The target is the bacterial ferrous iron transport protein A.

Target sequence: MDKKSAQNIEKPDTGSKSPESLKPLSDLPRESRAIVRYLRGGRGFSARLASMGVTPGVEVTVLQNFGRGPMIVTVRDTRIALGRGEAHKVLVEAL

Starting nanobody, numbered sequentially along the chain: QVQLQESGGGLVQAGGSLRLSCAASGQISGIPIMGWFRQAPGKEREFVALILLVYDYPYYADSVQGRFTISRDNAETTVYLQMNSLKPEDTAVYYCAAGKNNVLDDSKYYDYWGQGTQVTVSS

Modelled complex:
Amino acid sequence: MDKKSAQNIEKPDTGSKSPESLKPLSDLPRESRAIVRYLRGGRGFSARLASMGVTPGVEVTVLQNFGRGPMIVTVRDTRIALGRGEAHKVLVEAL
Amino acid sequence: QVQLQESGGGLVQAGGSLRLSCAASGQISGIPIMGWFRQAPGKEREFVALILLVYDYPYYADSVQGRFTISRDNAETTVYLQMNSLKPEDTAVYYCAAGKNNVLDDSKYYDYWGQGTQVTVSS
């Protein structure tokens, strides 16, 4: 358990920052701006988000987050909807 | 692979109502989003309303918020647009659309389109 998954090298920034400096996208209120840092899902999840422009290093702006239902964000002028579980798996650095 | 057929368009006086229907057929399982766009002569196609099917969640353009209601039947094959308090500026060809991902109000991300139904609102 602490071998391969704990040694996942595609997320090196996790080791260089405290967990409190990154938070799930789902926690950000309306009008927040943030930079995507990690996607905490499998390959299918990451590919689907990438198809909508959500990749590490990209800025997102929260348009709607009522705490229930889908979350709506803008990525490079494209508005997308994310389920709460999806948004929870997107770790961001708030700006 | 997904076919969309609109119906319910027509001529109505300002202040009136119409209900549009969009029947979907083909490989419709797993489609996450369906909605409506409209195009007036000489204008770009603009977003009107959509429903996120997994969440049963409607989303509207500002210009129609409070006047239009999008819904669907429980059989998952038909989406409705109830248009109330219609204005002359609502005159357009209305297109049903469906997409493979949850990109909301950008028409280039919708993969399937109906043929359109004319809505004309007279004063």
């Amino acid at each position: 358990m602490d071998k391969k998954s704990a040694q996942n090298i595609e997320k090196p920034d996790t080791g260089s920052k405290s967990p409190e400096s990154l938070k799930p996208l789902s926690d950000l209120p309306r009008e927040s701006r943030a930079i995507v840092r990690y996607l905490r899902g499998g390959r299918g999840f990451s590919a689907r988000l990438a198809s909508m422009g959500v990749t590490p290093g990209v800025e997102v702006t929260v348009l709607q987050n009522f705490g229930r239902g889908p979350m709506i964000v803008t990525v490079r002028d494209t508005r997308i909807a994310l389920g709460r579980g999806e948004a929870h798996k997107v770790l961001v650095e708030a700006l | 692979q997904v076919q969309l057929q609109e119906s319910g368009g027509g001529l109505v006086q300002a202040g009136g109502s119409l209900r549009l229907s969009c029947a979907a057929s083909g490989q419709i399982s797993g489609i996450p989003i369906m909605g409506w766009f409209r195009q007036a002569p000489g204008k770009e196609r603009e977003f009107v309303a959509l429903i996120l099917l997994v969440y049963d969640y409607p989303y509207y353009a500002d210009s129609v918020q409070g006047r239009f209601t999008i819904s669907r039947d429980n059989a998952e094959t038909t989406v409705y647009l109830q248009m109330n308090s219609l204005k002359p500026e609502d005159t357009a060809v209305y297109y049903c659309a469906a997409g493979k991902n949850n990109v909301l109000d950008d028409s280039k991300y919708y993969d399937y389109w109906g043929q359109g139904t004319q809505v004309t609102v007279s004063s």

All structures and binding effects described here, however plausible, are computed rather than measured.

## Candidate 1: V103W

The binder's V103, in CDR3, packs against the target's M52, T78 and I80. Introduced into this binder, V103W is a predicted setback for binding. The variant has no reliable bound pose, possibly because the rigid indole is too bulky for this site.

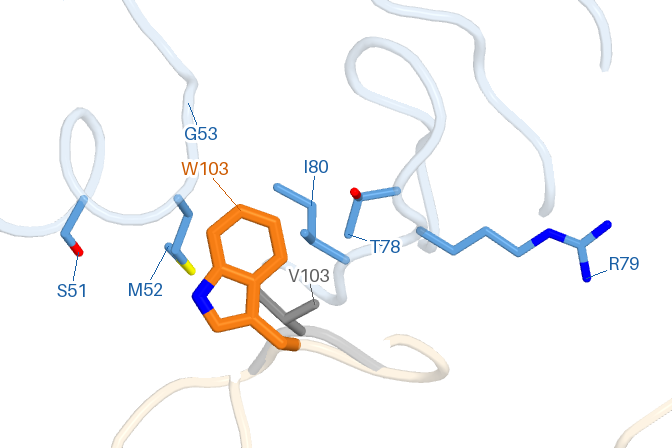
V103W near target M52, T78 and I80, with the old side chain gray, the new one orange and target residues blue. Here and below, any dashes link polar atoms that lie close in one sampled model; the text follows the consensus of the predictions, so the two can differ.

## Candidate 2: Y55M

In CDR2, Y55 rests on target loop residues P70 and G83 and hydrogen-bonds to the G83 backbone. The Y55M variant is expected to gain affinity and becomes the baseline. Methionine keeps the packing without the hydrogen bond, suggesting that nonpolar contact matters more here.

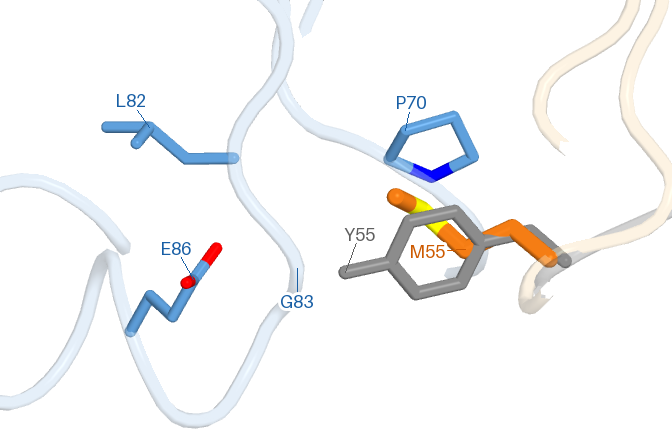
Y55M beside target P70 and G83.

## Candidate 3: M55W and V103I

M55 touches target P70 and G83, while V103 touches M52, T78 and I80. The double variant shows improved predicted binding, and both replacements carry forward. W55 additionally reaches target G69 and L82, whereas I103 retains only M52. Broader coverage by the indole could explain the gain, but neither replacement is tested alone.

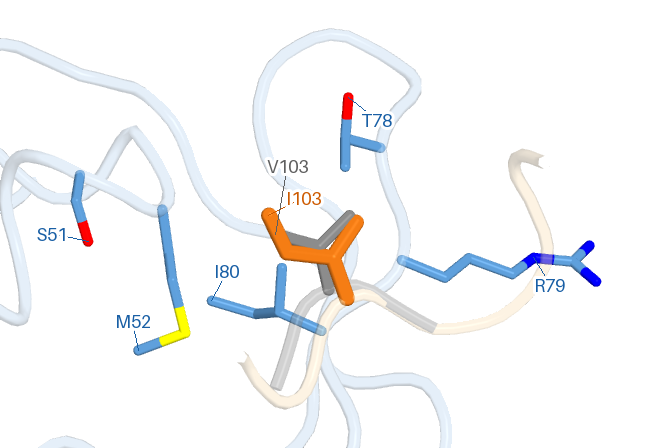
V103I near target M52, T78 and I80.

## Candidate 4: D105E

The binder's D105 forms a salt bridge with target R79. D105E is a predicted improvement for binding and joins the baseline. The salt bridge persists, and binder I103 now packs against target I80. Glutamate's extra methylene may preserve the charge pair while letting CDR3 settle more favorably.

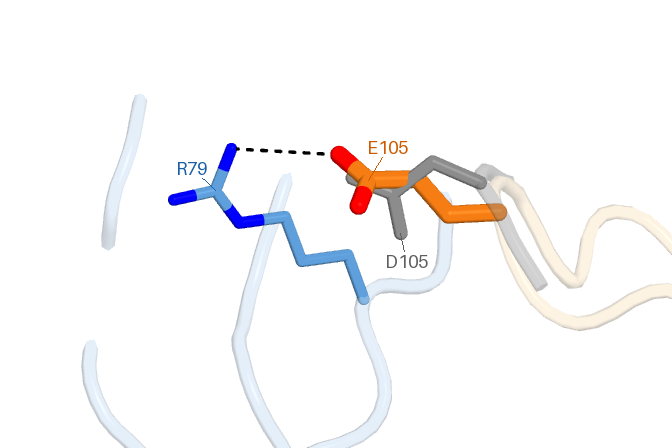
D105E beside target R79.

## Candidate 5: N102L

N102 packs against target A81, and their backbones share a hydrogen bond. The N102L variant is expected to lose affinity. Leucine keeps these interactions, but binder W55, N101 and I103 lose contact with target L82, M52 and I80, respectively. The replacement may therefore shift how the surrounding loops sit.

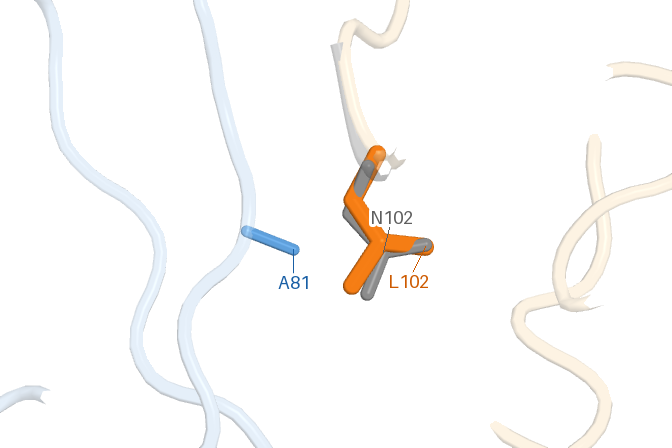
N102L beside target A81.

## Candidate 6: Y57N

In CDR2, Y57 hydrogen-bonds to target Q64 and lies against P70. The Y57N variant shows reduced binding in the model. Asparagine still touches P70 but loses the hydrogen bond, probably because it is too short to reach Q64.

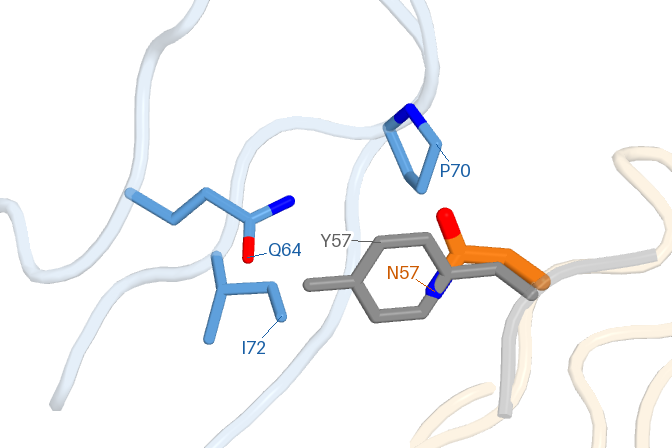
Y57N near target Q64 and P70.

## Candidate 7: L104A

L104 packs against target strand residues I72, R79 and I80, with a backbone-to-backbone hydrogen bond to R79. Introduced into this binder, L104A is a major predicted setback. No dependable pose emerges. Alanine can offer the same backbone bond, so the loss likely reflects the missing hydrophobic bulk.

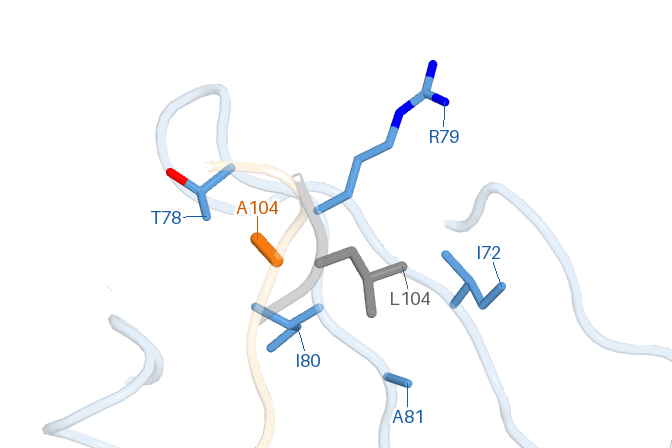
L104A laid onto the baseline pose, near target I72, R79 and I80.

## Candidate 8: Y57N and N102L

Y57 engages target Q64 and P70, and N102 pairs with A81. This variant is expected to lose much of its affinity. The A81 and P70 contacts survive, but the Q64 hydrogen bond does not. Each replacement is unfavorable alone, and their costs appear to accumulate.

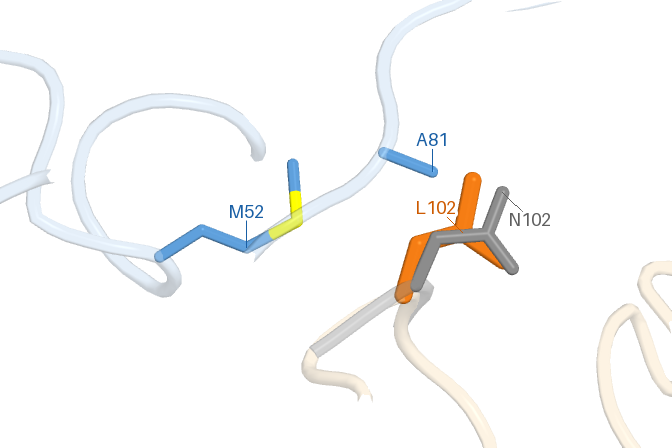
N102L near target M52 and A81.

## Candidate 9: L52W

The binder's L52, in CDR2, sits against target P70 and A81. The L52W variant shows sharply reduced predicted binding. Its placement on the target is uncertain, and tryptophan may simply crowd a space that accommodates leucine.

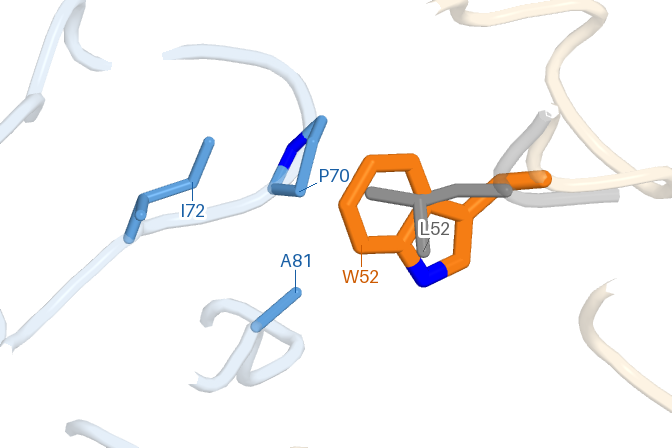
L52W laid onto the baseline pose, near target P70 and A81.

## Candidate 10: Y59W and G99S

Y59 packs against target I72 and hydrogen-bonds to R79, while G99 in CDR3 has no steady target contact. Together, Y59W and G99S are a large predicted setback. W59 keeps I72 but loses the R79 bond, and S99 makes no lasting contact. Binder N101 leaves target M52, although N102 gains a hydrogen bond to the A81 backbone and E105 packs against R79. Losing the tyrosine hydroxyl may contribute, but the two effects cannot be separated.

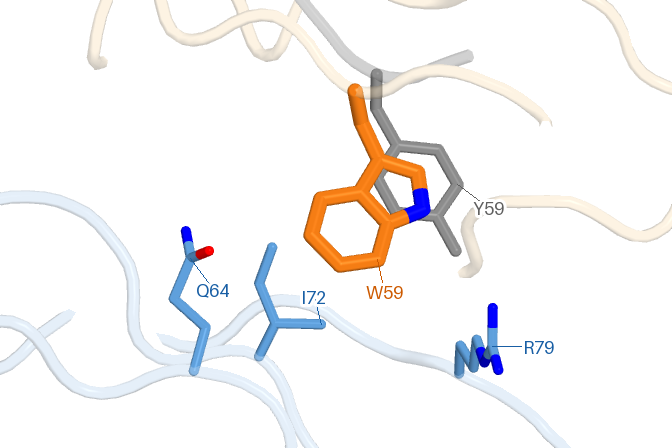
Y59W near target I72 and R79.

## Candidate 11: L104K

L104 lies against target I72, R79 and I80. The L104K variant is expected to lose affinity heavily. No convincing complex is modelled. Lysine would place a positive charge against nonpolar side chains and near R79, so this position probably needs hydrophobic character as well as size.

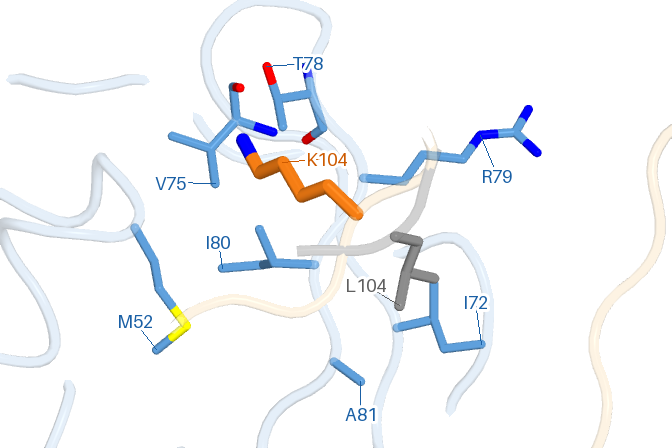
L104K laid onto the baseline pose, near target I72, R79 and I80.

## Candidate 12: Y59F and I103L

Y59 contacts target I72 and R79, and I103 contacts M52 and I80. The double variant shows greatly reduced predicted binding and has no reliable pose. Both replacements are conservative, but phenylalanine lacks the hydroxyl for bonding to R79, and leucine branches differently from isoleucine. Either or both could be responsible.

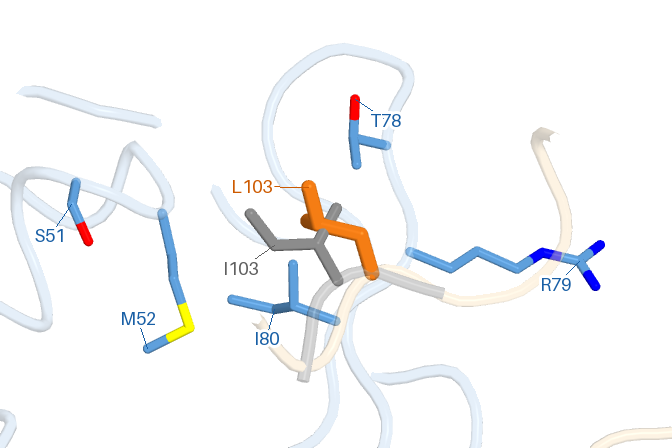
I103L near target M52 and I80.

## Candidate 13: Y57N and G99S

Y57 touches target Q64 and P70, whereas G99 has no stable partner on the target. Introduced together, these replacements are a severe predicted setback. The Q64 bond disappears and binder N101 leaves target M52, while N102 gains a hydrogen bond to the A81 backbone. The loss exceeds that of Y57N alone, suggesting that glycine at 99 helps CDR3 adopt its shape.

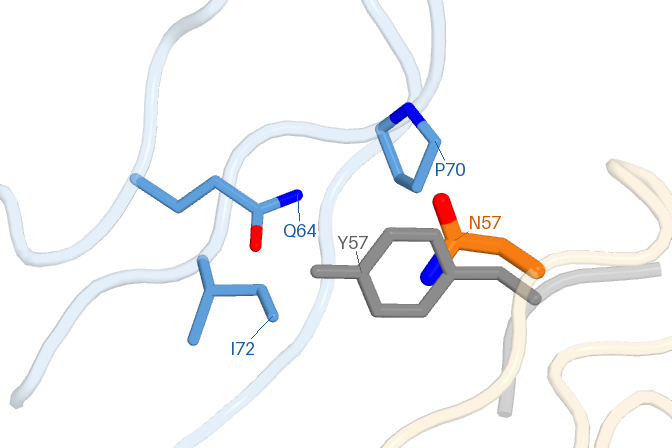
Y57N near target Q64, P70 and I72.

## Candidate 14: Y59Q

Y59 sets its ring against target I72 and hydrogen-bonds to R79. The Y59Q variant is expected to lose substantial affinity. Glutamine only grazes Q64 and I72 and makes no bond to R79. Polarity alone apparently cannot replace the ring's surface and reach.

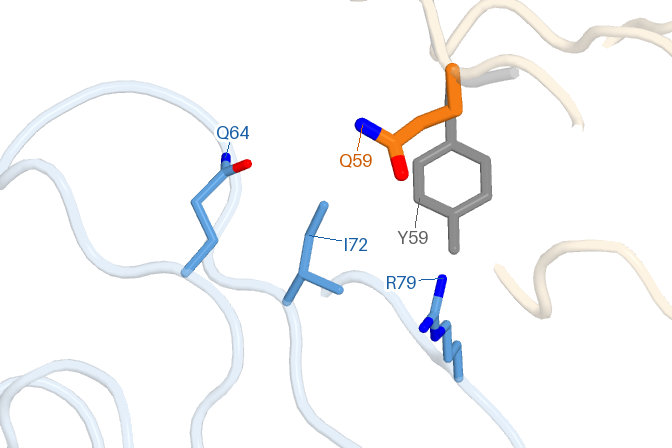
Y59Q near target Q64, I72 and R79.

## Candidate 15: L52I and E105Y

L52 packs against target P70 and A81, and E105 pairs with R79. This variant shows far weaker predicted binding, and its pose is unresolved. Tyrosine removes the charge needed for the salt bridge, while isoleucine moves the branch point toward the backbone. Their separate contributions are unknown.

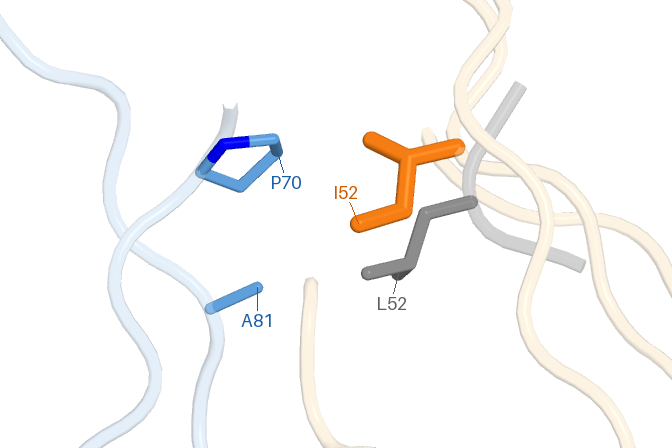
L52I near target P70 and A81.

## Candidate 16: I103K

I103 touches target M52 and I80. Introduced into this binder, I103K is predicted to be roughly neutral, and the baseline stays unchanged. Lysine packs against M52 and T78 and hydrogen-bonds to the backbone of target helix residue S51. Binder Y109 also gains packing and a hydrogen bond with T78. These interactions may offset the lost I80 contact, with lysine's flexible hydrocarbon stem standing in for isoleucine.

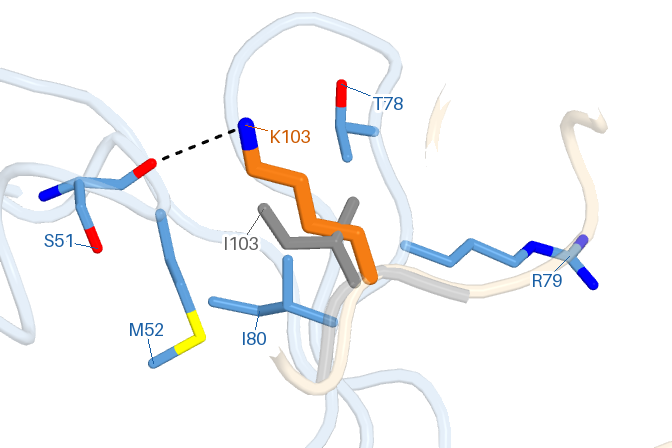
I103K near target S51, M52 and T78.

## Candidate 17: L52A and Y57P

L52 and Y57 both lie against target P70, with L52 also touching A81 and Y57 bonding to Q64. The double variant is expected to lose a great deal of affinity. No trustworthy pose is found. Alanine removes packing surface, and proline removes the hydroxyl and constrains the backbone, so either could disrupt CDR2's fit.

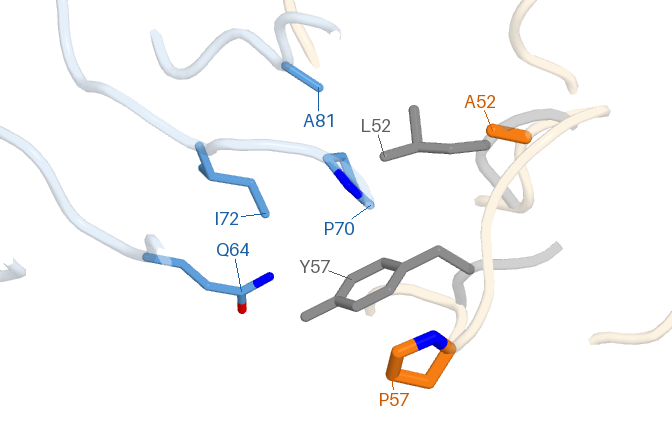
L52A and Y57P laid onto the baseline pose, near target Q64, P70 and A81.

## Candidate 18: Y59M

Y59 links target I72 and R79. The Y59M variant shows reduced predicted binding. Methionine makes only marginal contact with I72 and loses the R79 bond. As with glutamine, a flexible chain seems unable to supply tyrosine's combination of ring and hydroxyl.

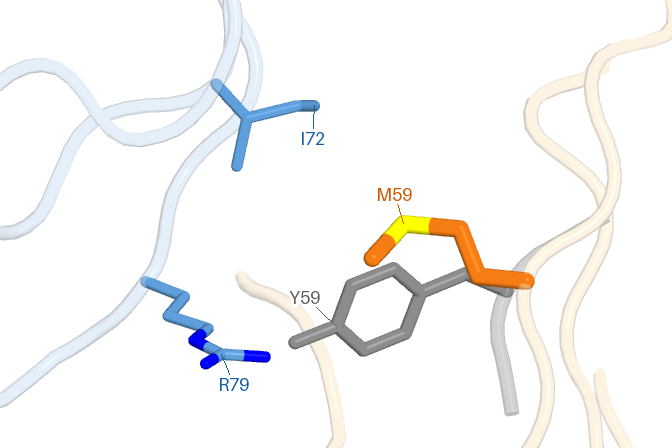
Y59M near target I72 and R79.

## Final design and target preferences

The best design is candidate 4, which differs from the start by Y55W, V103I and D105E. It is predicted to bind far better than the starting nanobody, with a confidently modelled interface.

Final sequence: QVQLQESGGGLVQAGGSLRLSCAASGQISGIPIMGWFRQAPGKEREFVALILLVWDYPYYADSVQGRFTISRDNAETTVYLQMNSLKPEDTAVYYCAAGKNNILEDSKYYDYWGQGTQVTVSS

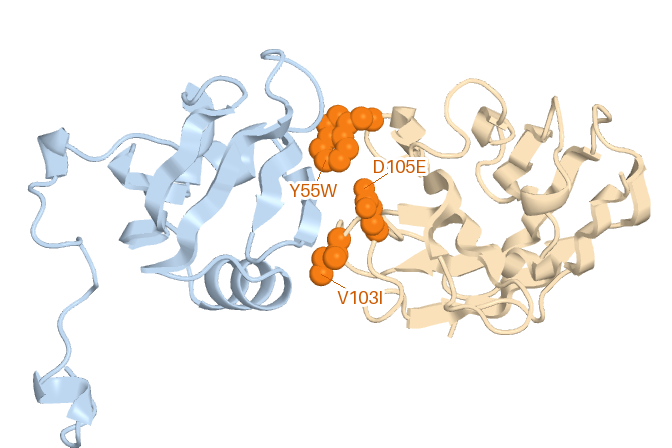
The final complex, with the target pale blue, the binder pale orange and side chains that differ from the start as orange spheres.

In CDR3, the predictions favor backbone pairing of binder N102 and L104 with target A81 and R79. They favor hydrophobic leucine at 104 against I72 and I80, and glutamate at 105 opposite R79. Binder N101 and I103 cover target M52, with position 103 also tolerating flexible lysine.

In CDR2, they favor leucine at 52 against target P70 and A81, and a large nonpolar side chain at 55 over P70 and G83. Tyrosines at 57 and 59 combine packing with hydrogen bonds to target Q64 and R79, respectively.

The predictions argue against tryptophan at binder positions 52 or 103, leucine at 102, alanine or lysine at 104, and the tested replacements of Y57 and Y59. Glycine at 99 is probably also worth keeping, although its replacement is tested only in combination.